# Shaping a minibinder against Pcc1

The target is the archaeal transcription factor Pcc1: MIILAEFEFDLGTISRIIYESLLPELEEEYQRTRSTLRLEQDTLILNVEADDLVSMRAALNGWLRLVKISCEMTSMHKL

The starting design is an 88-residue minibinder: QEREVELYESPENRRRIQEFIRELERRPGLTVMDAIIELANHILDLAGEEAGPSERAVLRARIPAEELSKPASPESLLRAFGIPPPSQ

Folding the sequences together gives this model.
């Protein structure tokens, strides 16, 4: 079974900052997953492909929590 | 006939997801990102019950910027995942 996940986040003016903060996480190859991260204008697009549900859950929990934390931290520094 | 199957395509899974979203609404102070994480995990749990070995299971969501600054709402969560509202 192949599971595909695509999450699009309209981040507005902070999109580049969030995108750049997440790029290093692509260097961490999780077993049985393939992830891409794209920035199209102000939209951050995360794609994950996984070979099983356990792998997809681990990847999505990791990625989505990172997006959440990055957005929160960037909002805290906004004056 | 080979196609991507969305994890919530079955009527039973749609009802379970809609019910889960109502439970999330009862949690005060839940941010949209926390709700998205909880809902994604719930959808993956349902997929483990239904997906066949030959199917490609798909999960898609889009979160508008205006939703990131608001508490989660059932309507915005359903819209983010492309799930029709319940008919009640």
């Amino acid at each position: 079974m192949i599971i595909l996940a695509e999450f699009e986040f309209d981040l507005g003016t902070i999109s580049r900052i969030i995108y750049e903060s997440l790029l290093p996480e692509l260097e961490e190859e999780y077993q049985r997953t393939r992830s891409t991260l794209r920035l199209e204008q102000d939209t951050l697009i995360l794609n994950v492909e996984a070979d099983d549900l356990v792998s997809m859950r681990a990847a999505l929990n990791g990625w989505l929590r990172l997006v959440k934390i990055s957005c929160e931290m960037t909002s805290m520094h906004k004056l | 006939q080979e196609r991507e199957v969305e994890l919530y395509e079955s009527p039973e899974n749609r009802r379970r997801i809609q019910e889960f979203i109502r439970e999330l609404e009862r949690r005060p102070g839940l941010t949209v990102m926390d709700a998205i994480i909880e809902l994604a995990n719930h959808i993956l749990d349902l997929a483990g019950e239904e997906a066949g070995p030959s199917e490609r299971a798909v999960l898609r969501a889009r979160i508008p910027a205006e939703e990131l600054s608001k508490p989660a709402s059932p309507e915005s969560l359903l819209r983010a995942f492309g799930i029709p509202p319940p008919s009640q």

The binder's strand 2 pairs with the target's strand from I2 to D10, and binder L59 and A61 rest on target F7. Binder helix 2 covers the target's helical face, where binder N41 hydrogen-bonds to target R57 and N61, and binder D34 and D45 form salt bridges with target K68 and R57, respectively.

All structures and outcomes here are model predictions, and experiments could show otherwise. Each variant carries substitutions in the template, the best binder so far.

## Helix 2 and the paired strand

Problem: True or false: I37→W + R56→M barely changes predicted binding.

Solution: False; it deteriorates sharply. Binder M56 gains packing on target I2 and L4, but W37 trades contact with target L64 and R65 for N61, and binder I36 and F81 leave target F7. The bulky indole may disrupt the helix's fit.

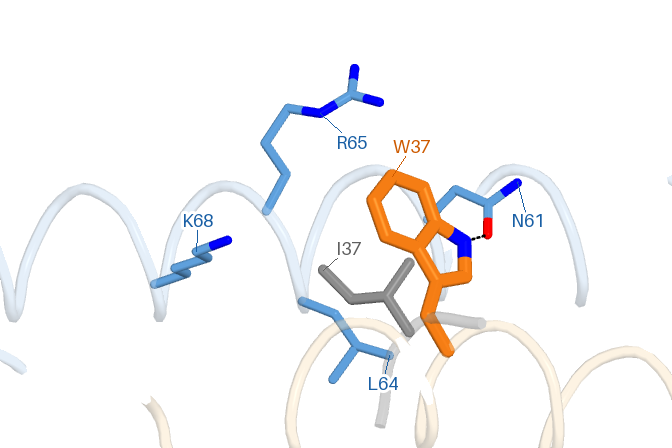
I37→W near target N61, L64, R65 and K68, with the old side chain gray, the new one orange and target residues blue. Throughout, dashed lines are the polar contacts of just the one model drawn; the discussion ignores those that don't recur across predictions.

Problem: What does I36→V + P64→S do to predicted binding?

Solution: It strengthens it, making this the template. Binder V36 only grazes target F7, where isoleucine packed. S64 brushes target L11 as well as D10, and binder L68 settles on L11. These modest shifts do not clearly explain the gain.

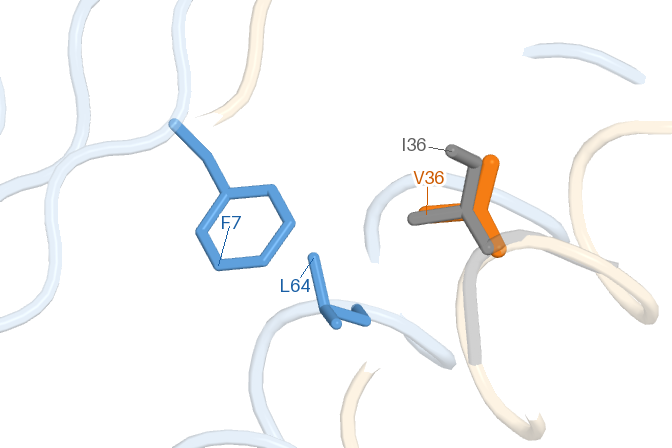
I36→V near target F7 and L64.

Problem: Claim: R56→I + A57→P makes a better predicted binder. Agree or disagree?

Solution: Agree, and both are carried forward. Binder I56 packs on target I2 and L4, which arginine hardly reached. P57, lacking an amide hydrogen, loses the backbone bond to target I2 but keeps that to L4 and packs on I3. Nonpolar side chains plausibly suit this greasy stretch.

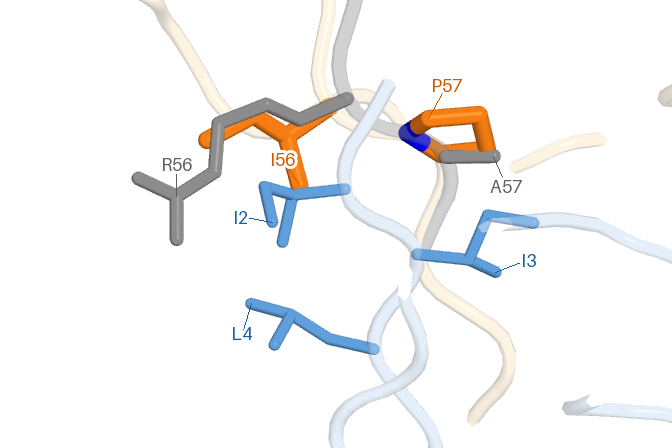
R56→I + A57→P beside target I2, I3 and L4.

Problem: Will P57→A + S64→Q let the binder engage more strongly?

Solution: No, less strongly, the model predicts. Binder A57 regains the bond to target I2, and Q64 hydrogen-bonds to target D10. Packing on target I3, L11 and V67 fades, however, perhaps outweighing both bonds.

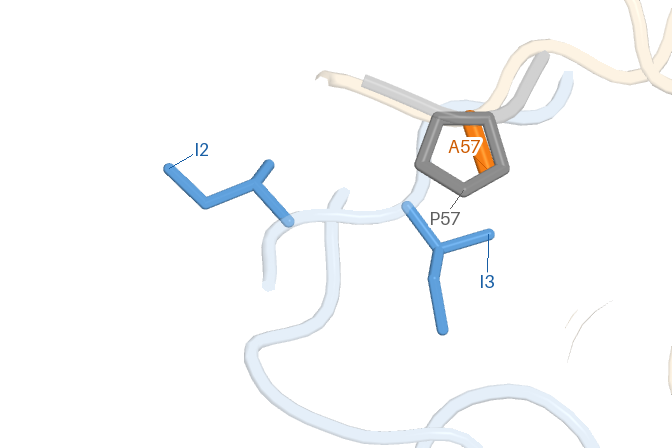
P57→A beside target I2 and I3.

## The loop after strand 2 and the neighboring surface

Problem: Does I63→V + L68→M make the binder stick better?

Solution: Yes, predicted binding improves, and this becomes the template. Binder V63 keeps its backbone bonds but stops packing on target F9. In the loop, M68 exchanges leucine's contact with target L11 for F9 and C71, a nonpolar patch that flexible methionine may fit well.

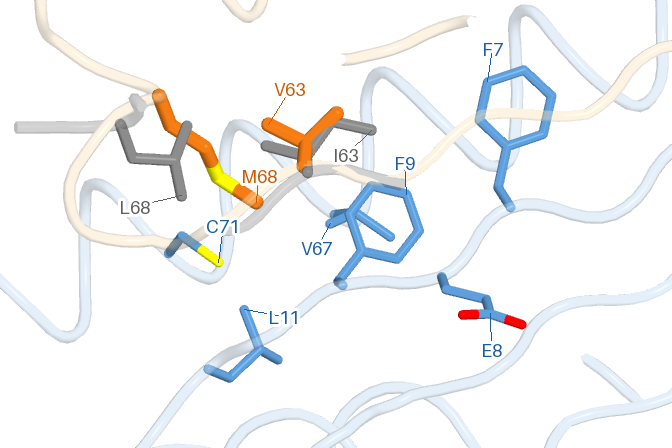
I63→V + L68→M near target F9, L11 and C71.

Problem: True or false: L44→T + M68→Y has little effect on predicted binding.

Solution: False; it deteriorates. Binder Y68 keeps target C71 and hydrogen-bonds to S75, but loses F9. The smaller, polar T44 still touches target M56 and R57, while binder N41 loses its bonds to R57. Either substitution could be responsible.

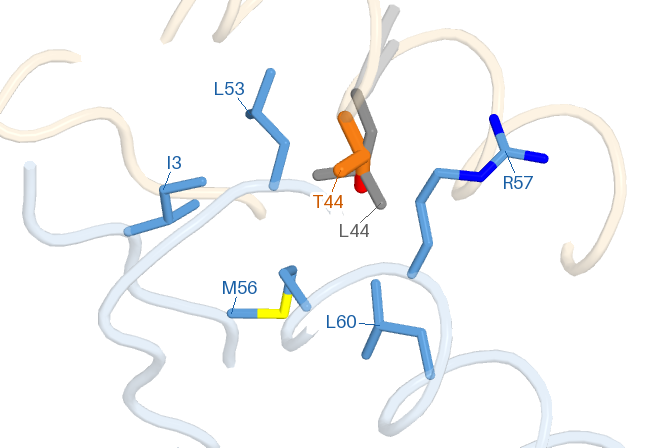
L44→T near target L53, M56, R57 and L60.

Problem: What consequence does R22→A + V63→I have?

Solution: Essentially none for predicted binding, so the template stays. Binder position 22 has no steady target contact either way, and I63 restores packing on target F9 without benefit. This suggests that M68 drove the earlier gain.

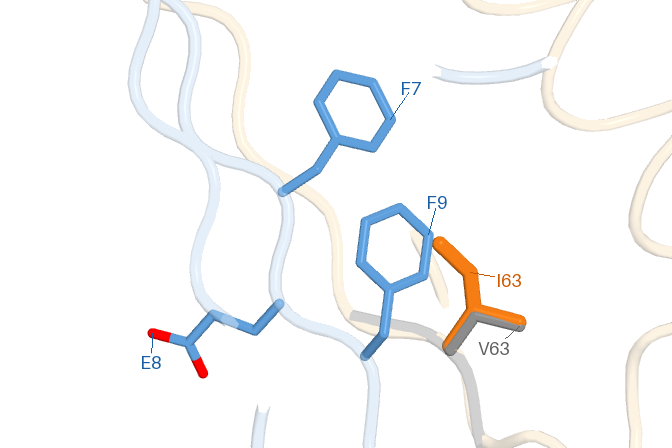
V63→I beside target F7, E8 and F9.

Problem: Claim: L44→R + L59→A improves on the template. Agree or disagree?

Solution: Disagree; predicted binding is far worse. Binder A59 keeps its backbone bonds but no longer reaches target A5 and F7. R44 loses packing on target R57 and brings a positive charge near it. Both plausibly hurt.

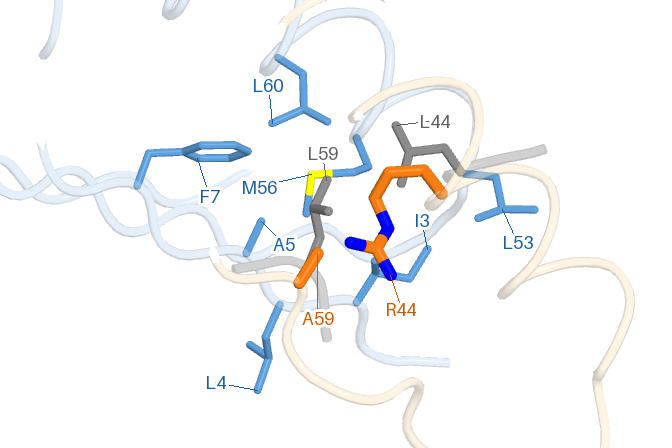
L44→R + L59→A near target A5, F7 and M56.

Problem: Will S64→P + M68→L strengthen the interaction?

Solution: No, it is predicted to weaken. Binder position 64 only brushes target D10 with either residue, while L68 touches target C71 but misses F9. That lost reach may matter, though proline could also restrict the backbone.

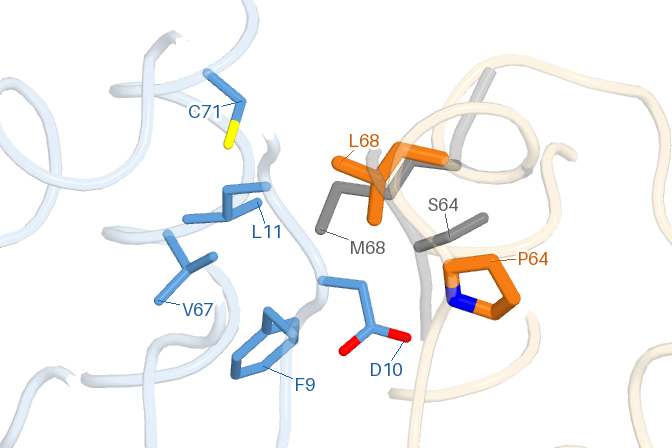
S64→P + M68→L near target F9, D10 and C71.

Problem: Does R60→P + S64→P help the binder hold on?

Solution: No, predicted binding is much worse. Binder positions 60 and 64 still only skim target E6 and D10, but binder N41 loses its bonds to target R57. Prolines may strain the paired strand, although the local contacts show little change.

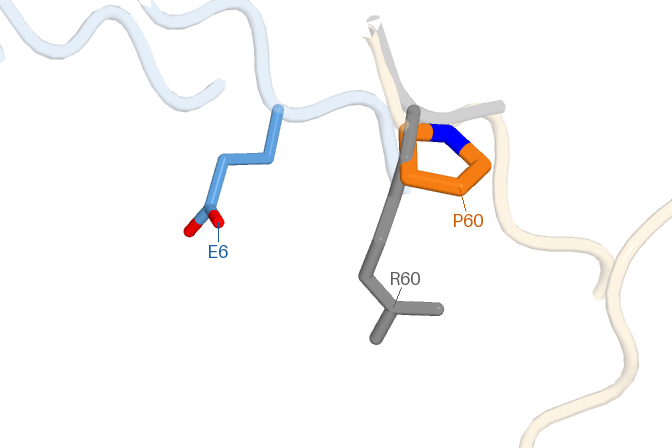
R60→P beside target E6.

Problem: True or false: A47→L + M68→D leaves predicted binding about the same.

Solution: False; it declines. Binder L47 packs on target L53, which alanine only grazed, but D68 keeps no steady contact. A short, charged side chain probably cannot replace methionine against target F9 and C71.

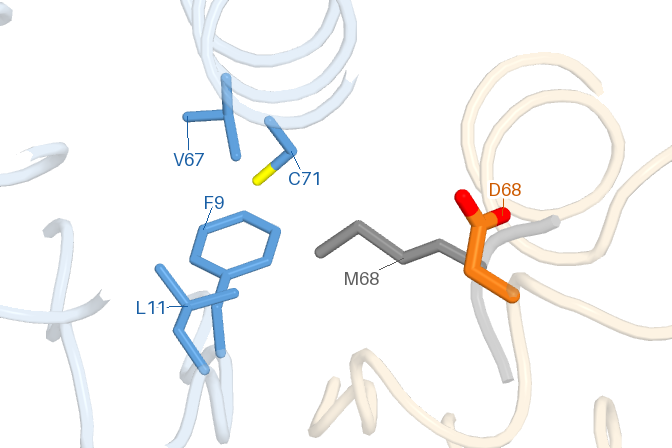
M68→D near target F9, L11, V67 and C71.

## Side chains facing the target's strand and helix

Problem: What follows from L59→H + V63→H?

Solution: Predicted binding becomes far weaker. Binder H59 loses both backbone bonds and the packing on target A5 and F7. H63 retains only its bond to target D10, and binder P57 and V58 release target L4. The polar rings seem to unzip the strands.

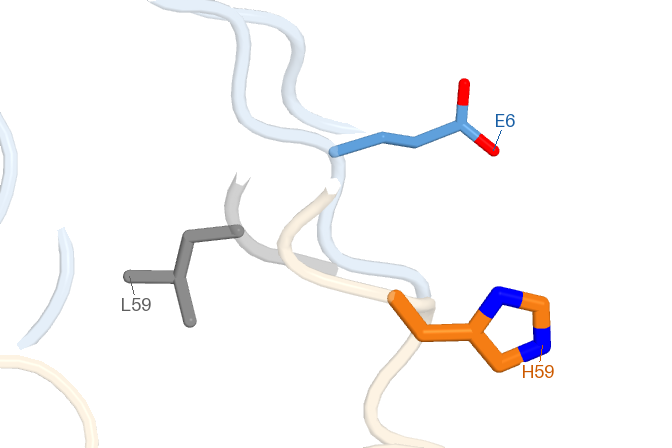
L59→H near target E6, with the old binder laid onto the new pose.

Problem: Claim: A40→I + I56→M binds better than the template. Agree or disagree?

Solution: Disagree; it is predicted to bind worse. Binder I40 packs on target F7, L60 and L64, where alanine only brushed F7. M56 keeps isoleucine's contacts with target I2 and L4. The contacts leave the decline unexplained, though crowding at 40 is possible.

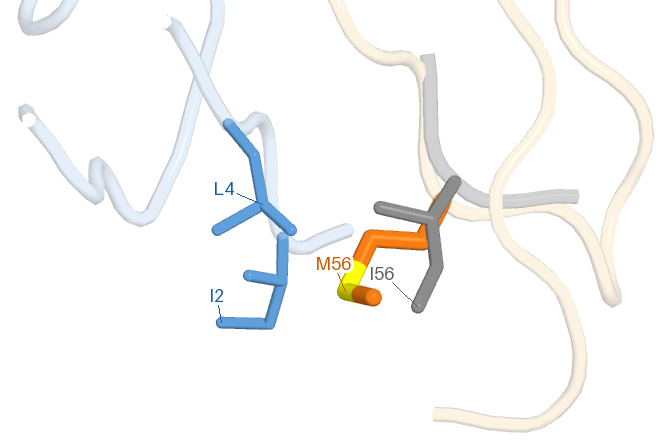
I56→M beside target I2 and L4.

Problem: Will L44→W + V63→H tighten binding?

Solution: No, it is predicted to be much looser. Binder H63 keeps its backbone bonds and touches target F9. W44 spreads onto target I3, L4 and L60, but binder N41 loses its bonds to target R57, and L59 leaves target A5. The indole may wedge the surfaces apart.

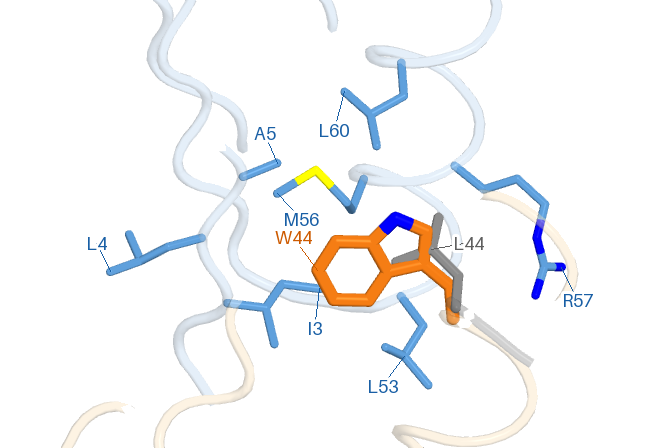
L44→W among target I3, L4, M56 and L60.

Problem: Does A40→I + M68→V improve the binder's grip?

Solution: No, predicted binding falls steeply. Binder I40 again adds packing on target F7, L60 and L64, while the short V68 keeps target C71 but loses F9. Crowding at 40 may compound the lost reach at 68.

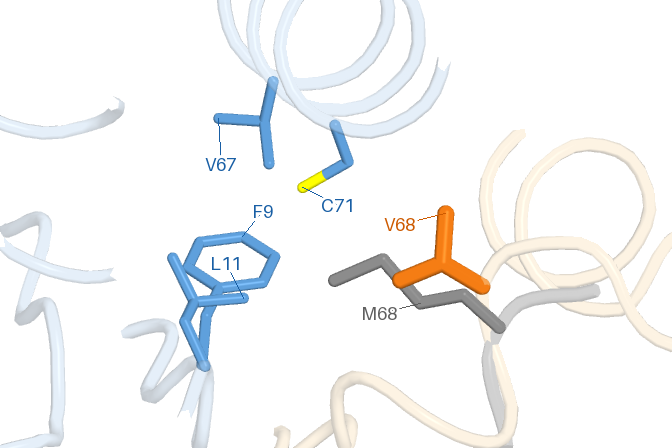
M68→V near target F9, L11, V67 and C71.

Problem: True or false: R22→A + A65→L changes predicted binding very little.

Solution: True, so the template stays. Binder A22 again makes no steady contact. L65 keeps the backbone bond to target D10 and extends its packing from target L11 to I14 and C71, an apparently tolerated but unrewarded addition.

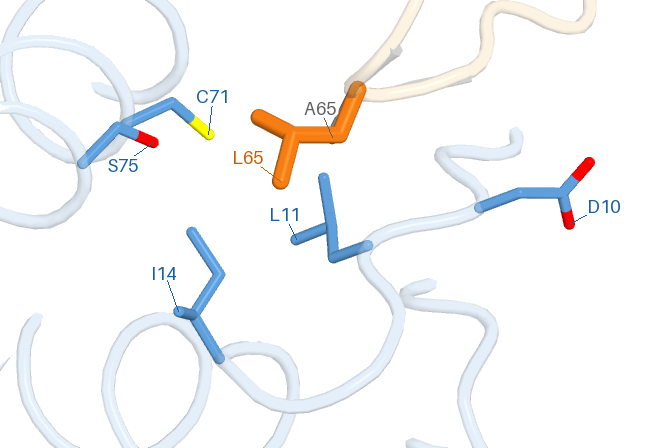
A65→L near target D10, L11, I14 and C71.

Problem: What effect does N41→L + L44→I have?

Solution: Predicted binding is about unchanged, and the template is kept. Binder L41 replaces side-chain hydrogen bonds to target R57 and N61 with packing on R57, keeping the backbone bond. I44 retains target M56 and trades R57 for L53 and L60. Nonpolar packing may offset the lost bonds.

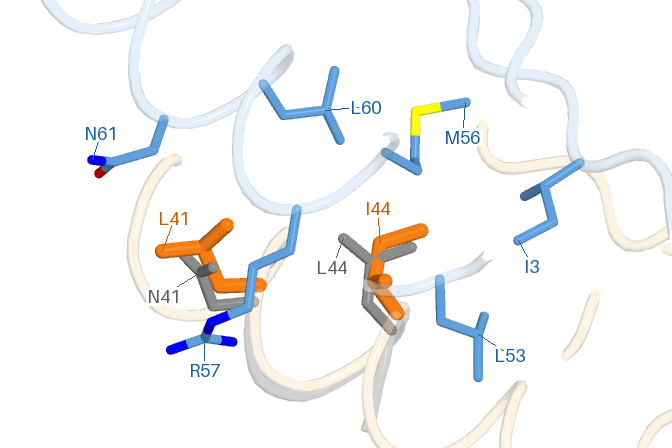
N41→L + L44→I near target M56, R57, L60 and N61.

Problem: Claim: L44→Y + P57→A gives a stronger binder. Agree or disagree?

Solution: Disagree; predicted binding is far worse. Binder Y44 packs widely and hydrogen-bonds to the backbone of target L4, but binder N41 loses its bonds to target R57, as with tryptophan. A57 again swaps packing on target I3 for a bond to I2. An aromatic ring may be too large at 44.

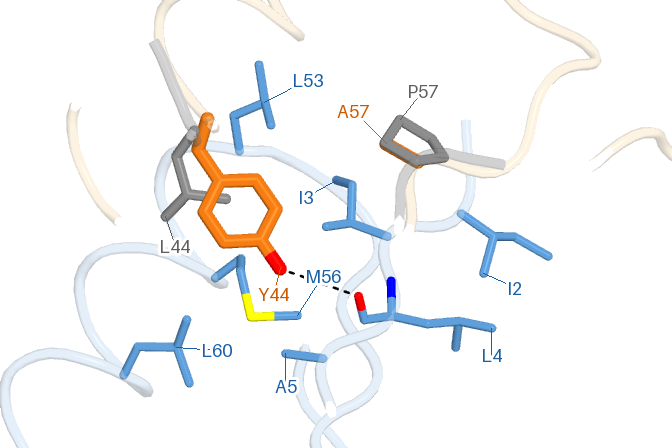
L44→Y + P57→A near target I3, L4, M56 and L60.

Problem: Will L59→N + A61→K make the binder engage more firmly?

Solution: No, the prediction is far worse, and the binder cannot be placed with confidence. In the template, binder L59 and A61 pair with the target's backbone and cover target F7. Polar and charged replacements probably suit that nonpolar site poorly.

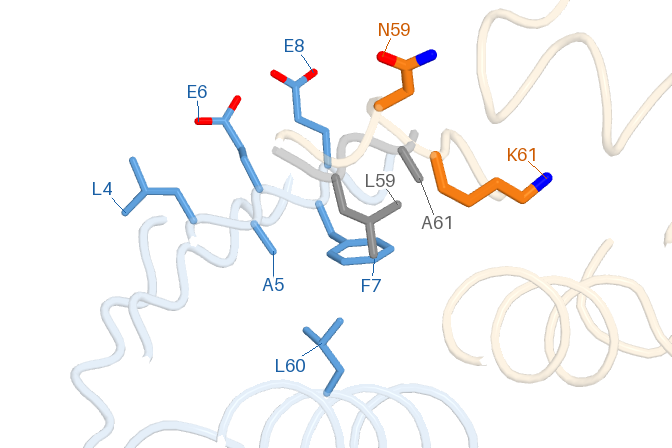
L59→N + A61→K near target A5, E6, F7 and E8.

## What the predictions favor

The best design carries I36→V + R56→I + A57→P + I63→V + P64→S + L68→M. It has a confidently modelled interface and is predicted to bind far better than the start.

Its sequence is: QEREVELYESPENRRRIQEFIRELERRPGLTVMDAVIELANHILDLAGEEAGPSEIPVLRARVSAEEMSKPASPESLLRAFGIPPPSQ

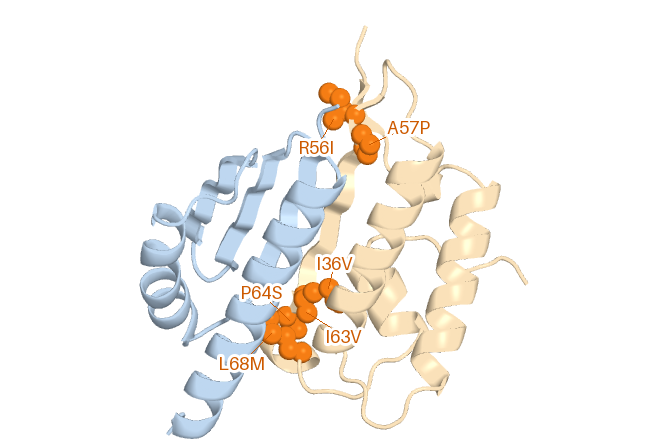
The final complex, with the target pale blue, the binder pale orange and side chains that differ from the start as orange spheres.

The predictions favor an intact strand pairing from target L4 to D10, with binder L59 and A61 covering target F7 and binder R62 forming salt bridges to target E8 and D10. Binder I56 and P57 suit the target's nonpolar I2 to L4, and valine or isoleucine serves at 63. At binder 68, only methionine reaches both target F9 and C71.

On helix 2, the predictions favor a medium aliphatic side chain at binder 44 against target M56, with I37 on target L64 and alanine at 40. Binder D34 and D45 keep their salt bridges, while 41 appears to accept asparagine or leucine.

Variants fare worse with polar residues at binder 59 and 61, histidine at 63, proline at 60 or 64, tryptophan at 37, or aromatic or polar residues at 44. Since substitutions come in pairs, individual blame remains an inference, but added contacts alone do not ensure better predicted binding.